Mutating a Minibinder Against a HotDog ACOT-Type Domain

The target was a HotDog ACOT-type domain-containing protein.

Target sequence: MRFLSRRLVMPNDLNYANALFGGRALEWIDEEAAMYAICQLGTNSLVTKHIGEISFESPALQGDIVEFGLEIKAVGKSSITVSCLVRNKATKKTICLADDIVFVQVDPVTRLPMPHGKNIELLKTQTEEELQTLNMLKSDQG

Starting binder sequence: SSETEITVTAEIENPDESIKLAVAVLELFEGEFVDPDSKLTVSIDQERLDDGDPDVVRIKIRRSN

Co-folded model of the target and the binder:
Amino acid sequence: MRFLSRRLVMPNDLNYANALFGGRALEWIDEEAAMYAICQLGTNSLVTKHIGEISFESPALQGDIVEFGLEIKAVGKSSITVSCLVRNKATKKTICLADDIVFVQVDPVTRLPMPHGKNIELLKTQTEEELQTLNMLKSDQG
Amino acid sequence: SSETEITVTAEIENPDESIKLAVAVLELFEGEFVDPDSKLTVSIDQERLDDGDPDVVRIKIRRSN
Repeated sequence: MRFLSRRLVMPNDLNYANALFGGRALEWIDEEAAMYAICQLGTNSLVTKHIGEISFESPALQGDIVEFGLEIKAVGKSSITVSCLVRNKATKKTICLADDIVFVQVDPVTRLPMPHGKNIELLKTQTEEELQTLNMLKSDQG
Repeated sequence: SSETEITVTAEIENPDESIKLAVAVLELFEGEFVDPDSKLTVSIDQERLDDGDPDVVRIKIRRSN
């Protein structure tokens, strides 16, 4: 799981109890998961098919920094399933977990599903190659 | 313990509006059903119908103690 992004909780993000509004968190989760899926698949023609049950475990308060951890759970022919863990950056306390977010690639005109040409093994291999390259660069600097 | 659940089913013309609909329902629901000592859960399921039909979105919001 990789924590790739962060947001500051601002006054306009709060509910009546002065905690991060659940709907605002849902918007952020969808945006962050969609961007991750777009980057992984190399396409921006995705629609959200399903967001599984998201449990709001602890509040985030004004001034907190929340971070979004993302992981690929499954790759179908036209679909990708990701999980998103939202946590407090400072305390590492879980704010909420969305562990079943499904996107489908579609033809932008017909809206019918289209194969994306990826699979979970290919995506894992690409990640390992990127890490190996980074380690080589760090050794050259040392 | 107690559990309260609201299910909203809607036909939408623009499939990109499913998240906005869920946020609107949460805004109304959170003020009346959210308890600091309870857990709030939400799920969204969007069924894409055949060409020419509107999408069907189901939003389930649950509170449990």

All structures and outcomes below were computed with a structural model and remain unverified by experiment.

Trial 1 altered the starting binder by E27N, T41A and Q46N. In the binder's first helix, Glu27 had rested against target Phe21. In its second strand, Thr41 had hydrogen-bonded to target Glu53, and Gln46 had paired backbones with target Lys49. The predicted grip was tightened, and this variant became the parent, the best design so far, on which the next trial was built. Asn27 and Asn46 added hydrogen bonds to the backbones of target Gly23 and Thr48, while Ala41 gave up the bond to Glu53. Short amides may suit these stretches of backbone, although no mutation could be credited alone.

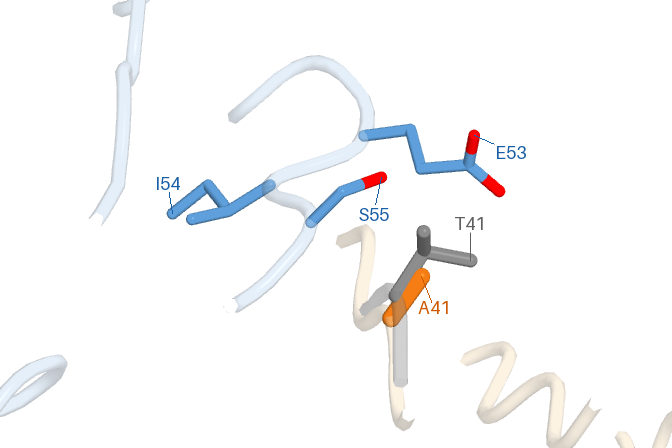
T41A beside target Glu53, Ile54 and Ser55, with the old side chain gray, the new one orange and target residues blue. Here and below, any dashes link polar atoms that lie close in one sampled model; the text counts only contacts that most of the models share.

Trial 2 combined G31Q, A41S, D51G and P54L. Binder Gly31 had grazed target Tyr16, Ala41 had lain against target Glu53 and Ser55, and the loop residues Asp51 and Pro54 had made no lasting contact. The variant was predicted to bind about as well as the parent, which was retained. Gln31 reached target Tyr16 and Phe21, and Ser41 restored a hydrogen bond to Glu53, so added contacts did not necessarily bring added benefit.

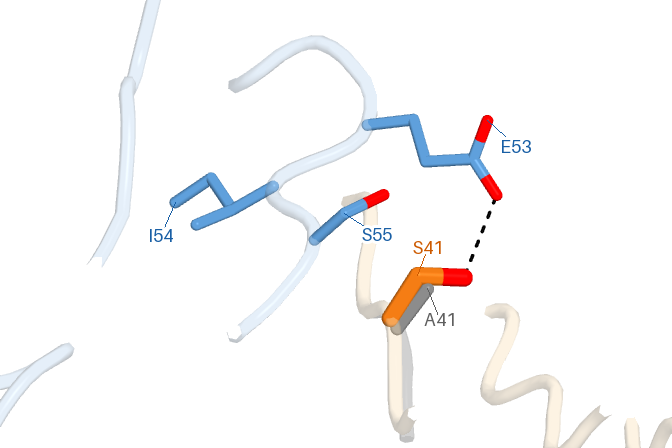
A41S with target Glu53, Ile54 and Ser55.

Trial 3 introduced I44P in the binder's second strand, where Ile44 had touched target Leu26 and Ile51 and made backbone hydrogen bonds to His50 and Ile51. Set against the parent, the variant was a far weaker binder in the model and was dropped. It could not be placed reliably on the target. Proline lacks an amide hydrogen and restricts the backbone, so it probably disrupted the pairing between binder and target strands.

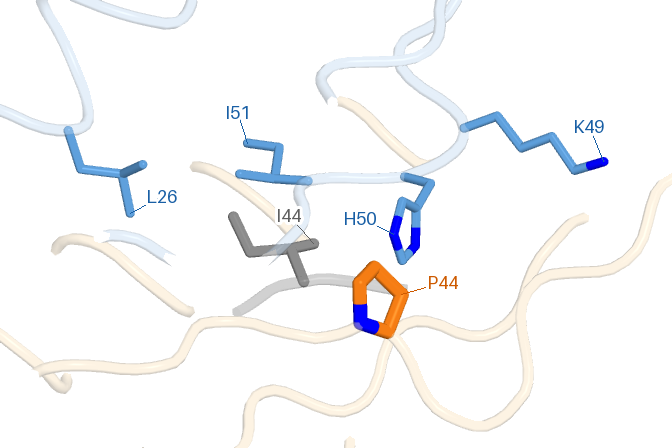
I44P with target Leu26, Lys49, His50 and Ile51.

Trial 4 replaced the same isoleucine through I44M. The computed interaction gained strength, and the mutation was carried forward. Met44 kept the backbone bonds and lay against target Thr48 and Ile51, while binder Val42 picked up the contact with target Leu26. A flexible, unbranched side chain may have fitted this largely nonpolar patch better while leaving the strand pairing intact.

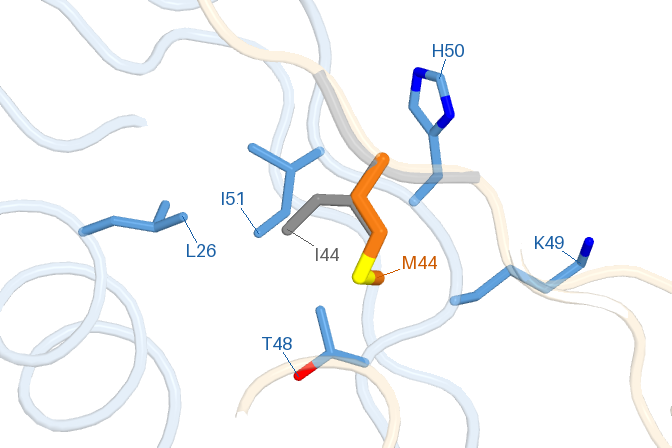
I44M with target Leu26, Thr48, His50 and Ile51.

Trial 5 altered the binder's first strand by E3T, at a glutamate with no persistent target contact. The predicted grip stayed as it was, and so did the parent. Thr3 also lay away from the target, which probably explained the indifference.

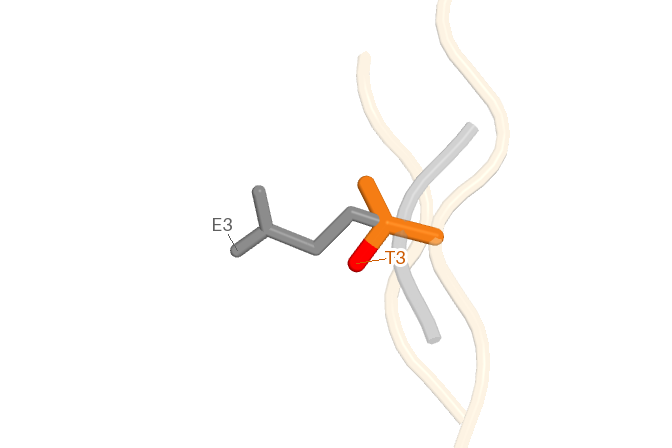
E3T, with no target residue near enough to draw.

Trial 6 tested R48H in a binder loop. Arg48 had been near target Val47 and Arg111 in the starting design but had no stable contact in the parent. The variant was an equally effective binder by prediction and was not kept. His48 found no partner either, and the return of a bond from binder Asn46 to target Thr48, lost in trial 4, made no evident difference.

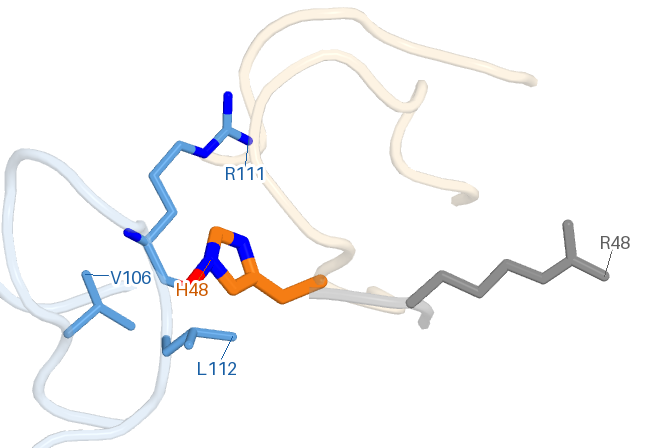
R48H, with the old binder laid onto the new pose, near target Val106, Arg111 and Leu112.

Trial 7 made E47G in the binder's second strand, where Glu47 had only brushed target Lys49. Set against the parent, the variant was an equivalent binder in the model and was left aside. Gly47 remained marginal, while binder Asp50 formed a salt bridge with Lys49. The glutamate had apparently contributed little.

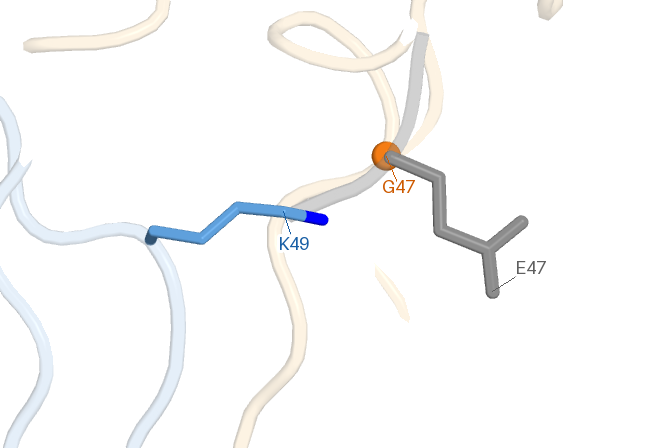
E47G beside target Lys49.

Trial 8 combined I19V, V23A, V34A and S43G. In the binder's helix, Ile19 had met target Asp30, and Val23 had met target Gly23, Leu26 and Glu27. Binder Val34, in a loop, had touched target Tyr16 and Ala17, and Ser43, in the strand, target Glu53. The predicted interaction gained strength, and this variant became the parent. Val19 additionally reached target Thr48, Ala23 stayed against Gly23 and Glu27, Ala34 retained Tyr16, and Gly43 made only glancing contact. Every side chain had shrunk, perhaps letting the binder sit closer, but their separate effects were unknown.

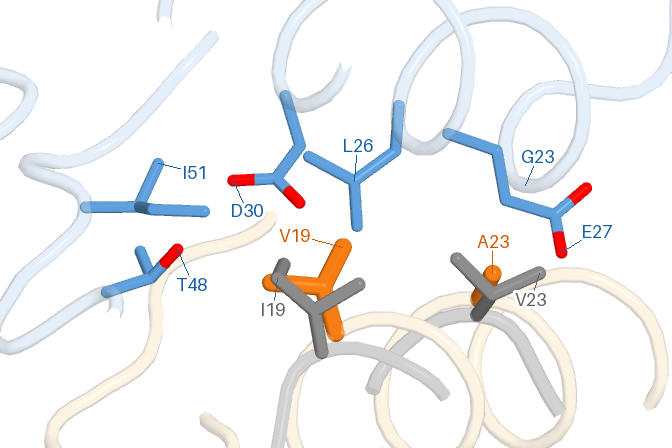
I19V and V23A with target Gly23, Leu26, Glu27, Asp30 and Thr48.

Trial 9 altered the binder by N27D. Asn27 had lain against target Phe21 and Gly23 and hydrogen-bonded to the latter's backbone. The modelled grip was essentially unchanged, and the parent stood. Asp27 reproduced these contacts, suggesting that a short side chain able to accept a hydrogen bond mattered more than charge.

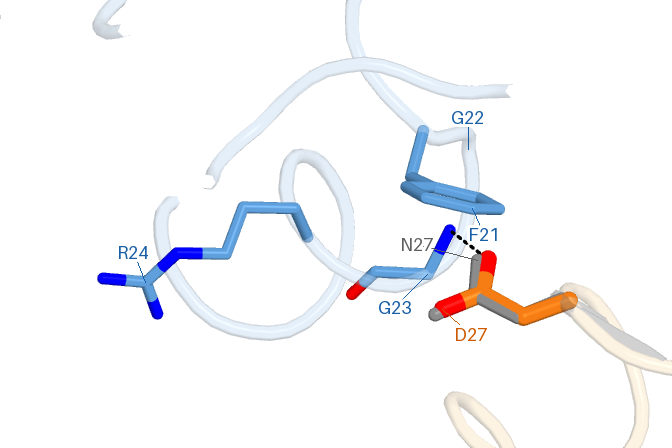
N27D with target Phe21, Gly22, Gly23 and Arg24.

Trial 10 introduced E30D in the same helix, where Glu30 had hydrogen-bonded to target Asn15 and the backbone of Gly22. The variant was predicted to bind as effectively as the parent and was not adopted. Asp30 preserved both bonds and touched target Phe21, so either carboxylate seemed able to serve.

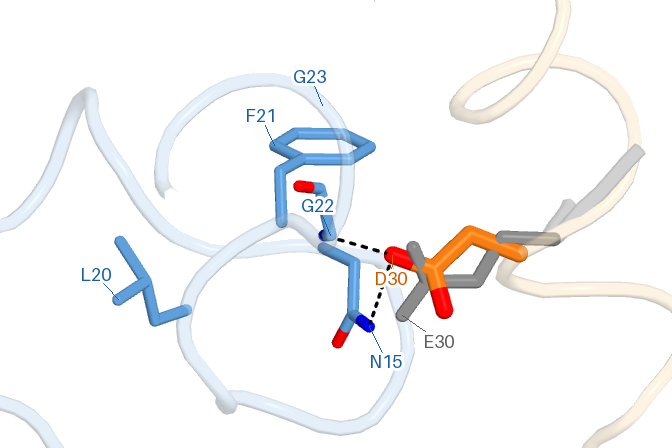
E30D with target Asn15, Phe21 and Gly22.

Trial 11 tested E13D in a binder loop, where Glu13 had skimmed target Arg111. Set against the parent, the variant was an equivalent binder by computation and was passed over. Asp13 had no regular contact, implying that the fleeting encounter had counted for little.

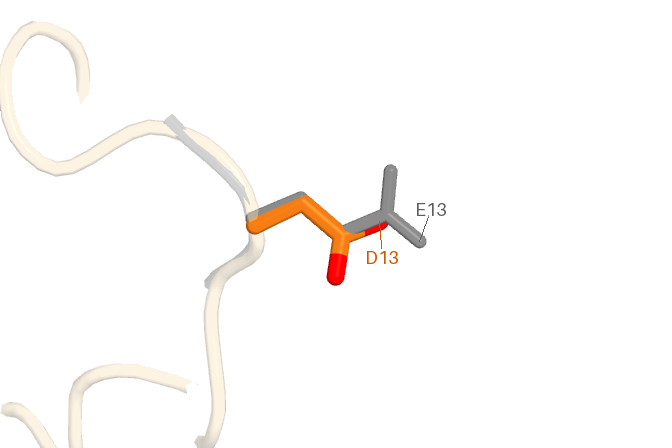
E13D, with no target residue within drawing range.

Trial 12 combined A23Q, E30D and R62E. Binder Ala23 had faced target Gly23 and Glu27, Glu30 had bonded to target Asn15 and Gly22, and Arg62, in the third strand, had formed a salt bridge with target Glu53. The predicted interaction lost much of its strength, and the variant was discarded. Gln23 gained a hydrogen bond to Glu27, but Asp30 lost the bond to Gly22, and Glu62 put a negative charge beside Glu53. Since E30D alone had been tolerated, repulsion at position 62 or crowding at 23 was the likelier cause.

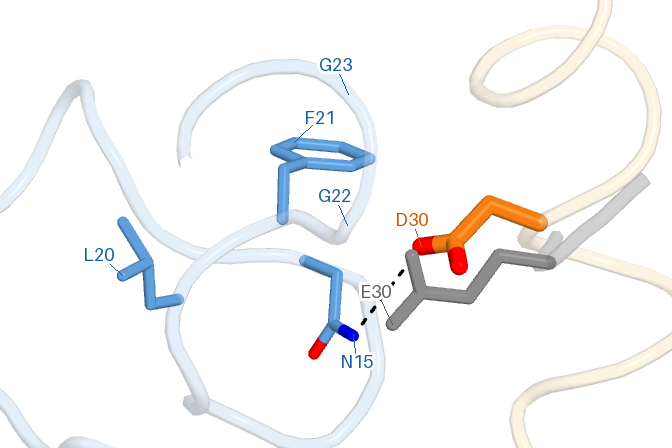
E30D in this combination, with target Asn15, Phe21 and Gly22.

Trial 13 altered the binder by A23E, K39I, E47D and R48I. Ala23 had sat against target Gly23 and Glu27, Lys39 had formed a salt bridge with target Glu57, and Glu47 and Arg48 had lacked consistent contacts. The modelled grip was greatly loosened, and the parent was kept. Glu23 brought like charge close to Glu27, Ile39 could not form the bridge, and Ile48 touched target Val47. The binder shifted, losing the bond from its Glu30 to target Asn15. The charge changes at 23 and 39 were plausible causes, though neither was isolated.

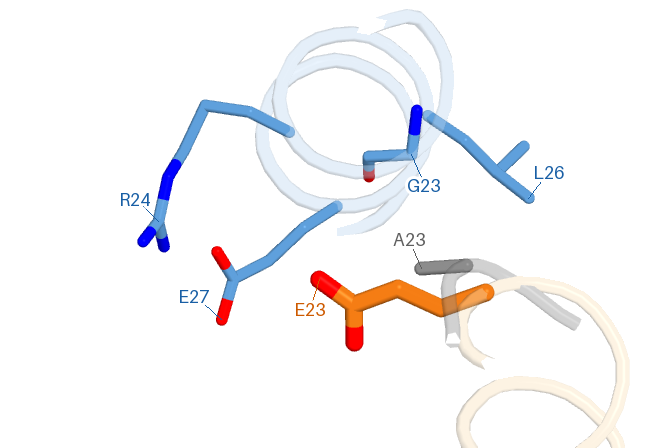
A23E with target Gly23, Arg24, Leu26 and Glu27.

Trial 14 made D45N in the binder's second strand, where Asp45 had touched and hydrogen-bonded to target His50. The variant was expected to bind about as well as the parent, which remained in place. Asn45 kept the hydrogen bond, so the negative charge appeared dispensable.

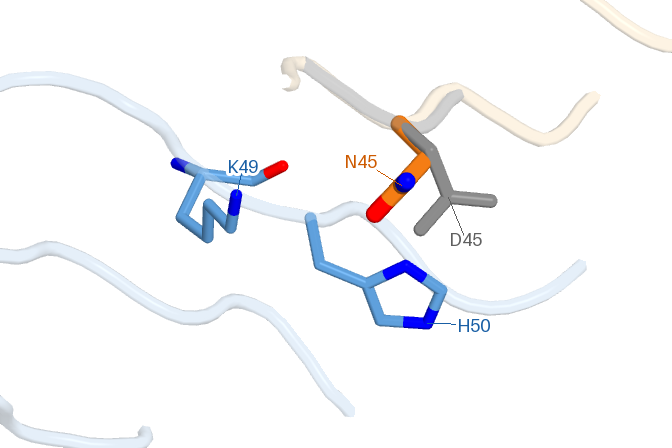
D45N beside target Lys49 and His50.

Trial 15 introduced D55F in the binder's third strand, where Asp55 had formed a salt bridge with target Arg111. Set against the parent, the variant was predicted to be a stronger binder and was carried forward. Phe55 made no sustained target contact, although binder Asp51 now touched target Leu112. The contacts did not readily explain the gain.

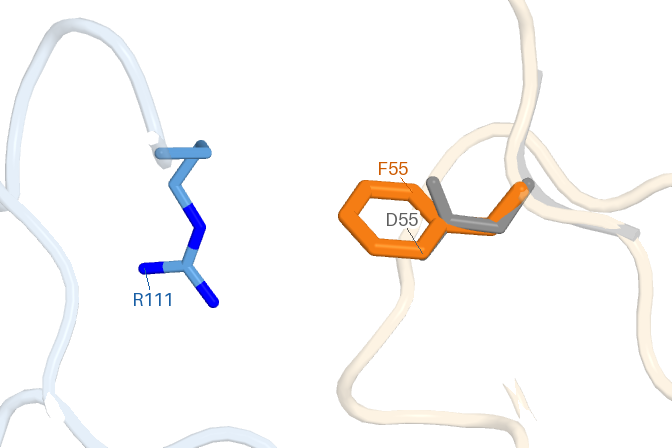
D55F near target Arg111.

Trial 16 combined A23L, N27Y, L40A and R62L. Binder Ala23 and Asn27 had both lain against target Gly23, Leu40 had paired backbones with target Phe56, and Arg62 had bridged to target Glu53. The computed interaction was far weaker than the parent's, and the variant was rejected. The model found no trustworthy arrangement of the complex. Bulky residues may have pushed the helix away from Gly23, but losing the salt bridge or the leucine side chain could also have contributed.

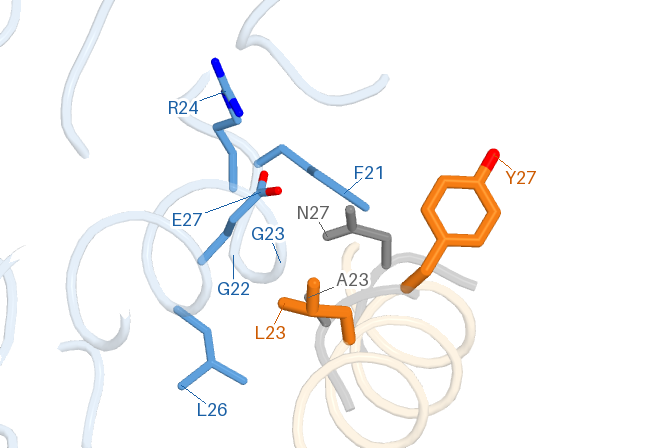
A23L and N27Y with target Phe21, Gly23, Leu26 and Glu27.

The best design was therefore that of trial 15, carrying I19V, V23A, E27N, V34A, T41A, S43G, I44M, Q46N and D55F. It was predicted to bind far better than the starting design, with a confidently modelled interface.

Final binder sequence: SSETEITVTAEIENPDESVKLAAAVLNLFEGEFADPDSKLAVGMDNERLDDGDPFVVRIKIRRSN

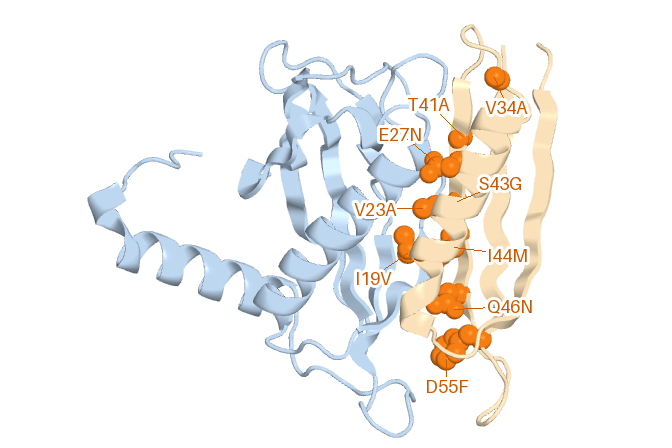
The final complex, with the target pale blue, the binder pale orange and side chains differing from the start as orange spheres.

The predictions favored a binder that paired a strand with the target, through backbone bonds from binder positions 40, 42, 44 and 46 to target Phe56, Ile54, Ile51 and Lys49. This strand suited nonpolar side chains at 42 and 44, with methionine preferred to isoleucine at 44 and proline to be avoided there. Position 45 accepted aspartate or asparagine as a partner for target His50.

On the binder's helix, the predictions favored compact residues at 19 and 23, a short hydrogen-bond acceptor at 27 facing target Gly23, and a carboxylate at 30 for target Asn15 and Gly22. Binder Lys39 and Arg62 complemented target Glu57 and Glu53, whereas position 55 did better with phenylalanine than with a bridging aspartate. Bulk at 23, acids facing the target's glutamates and loss of the positive charges at 39 and 62 all appeared best avoided, although that evidence came only from combined mutations.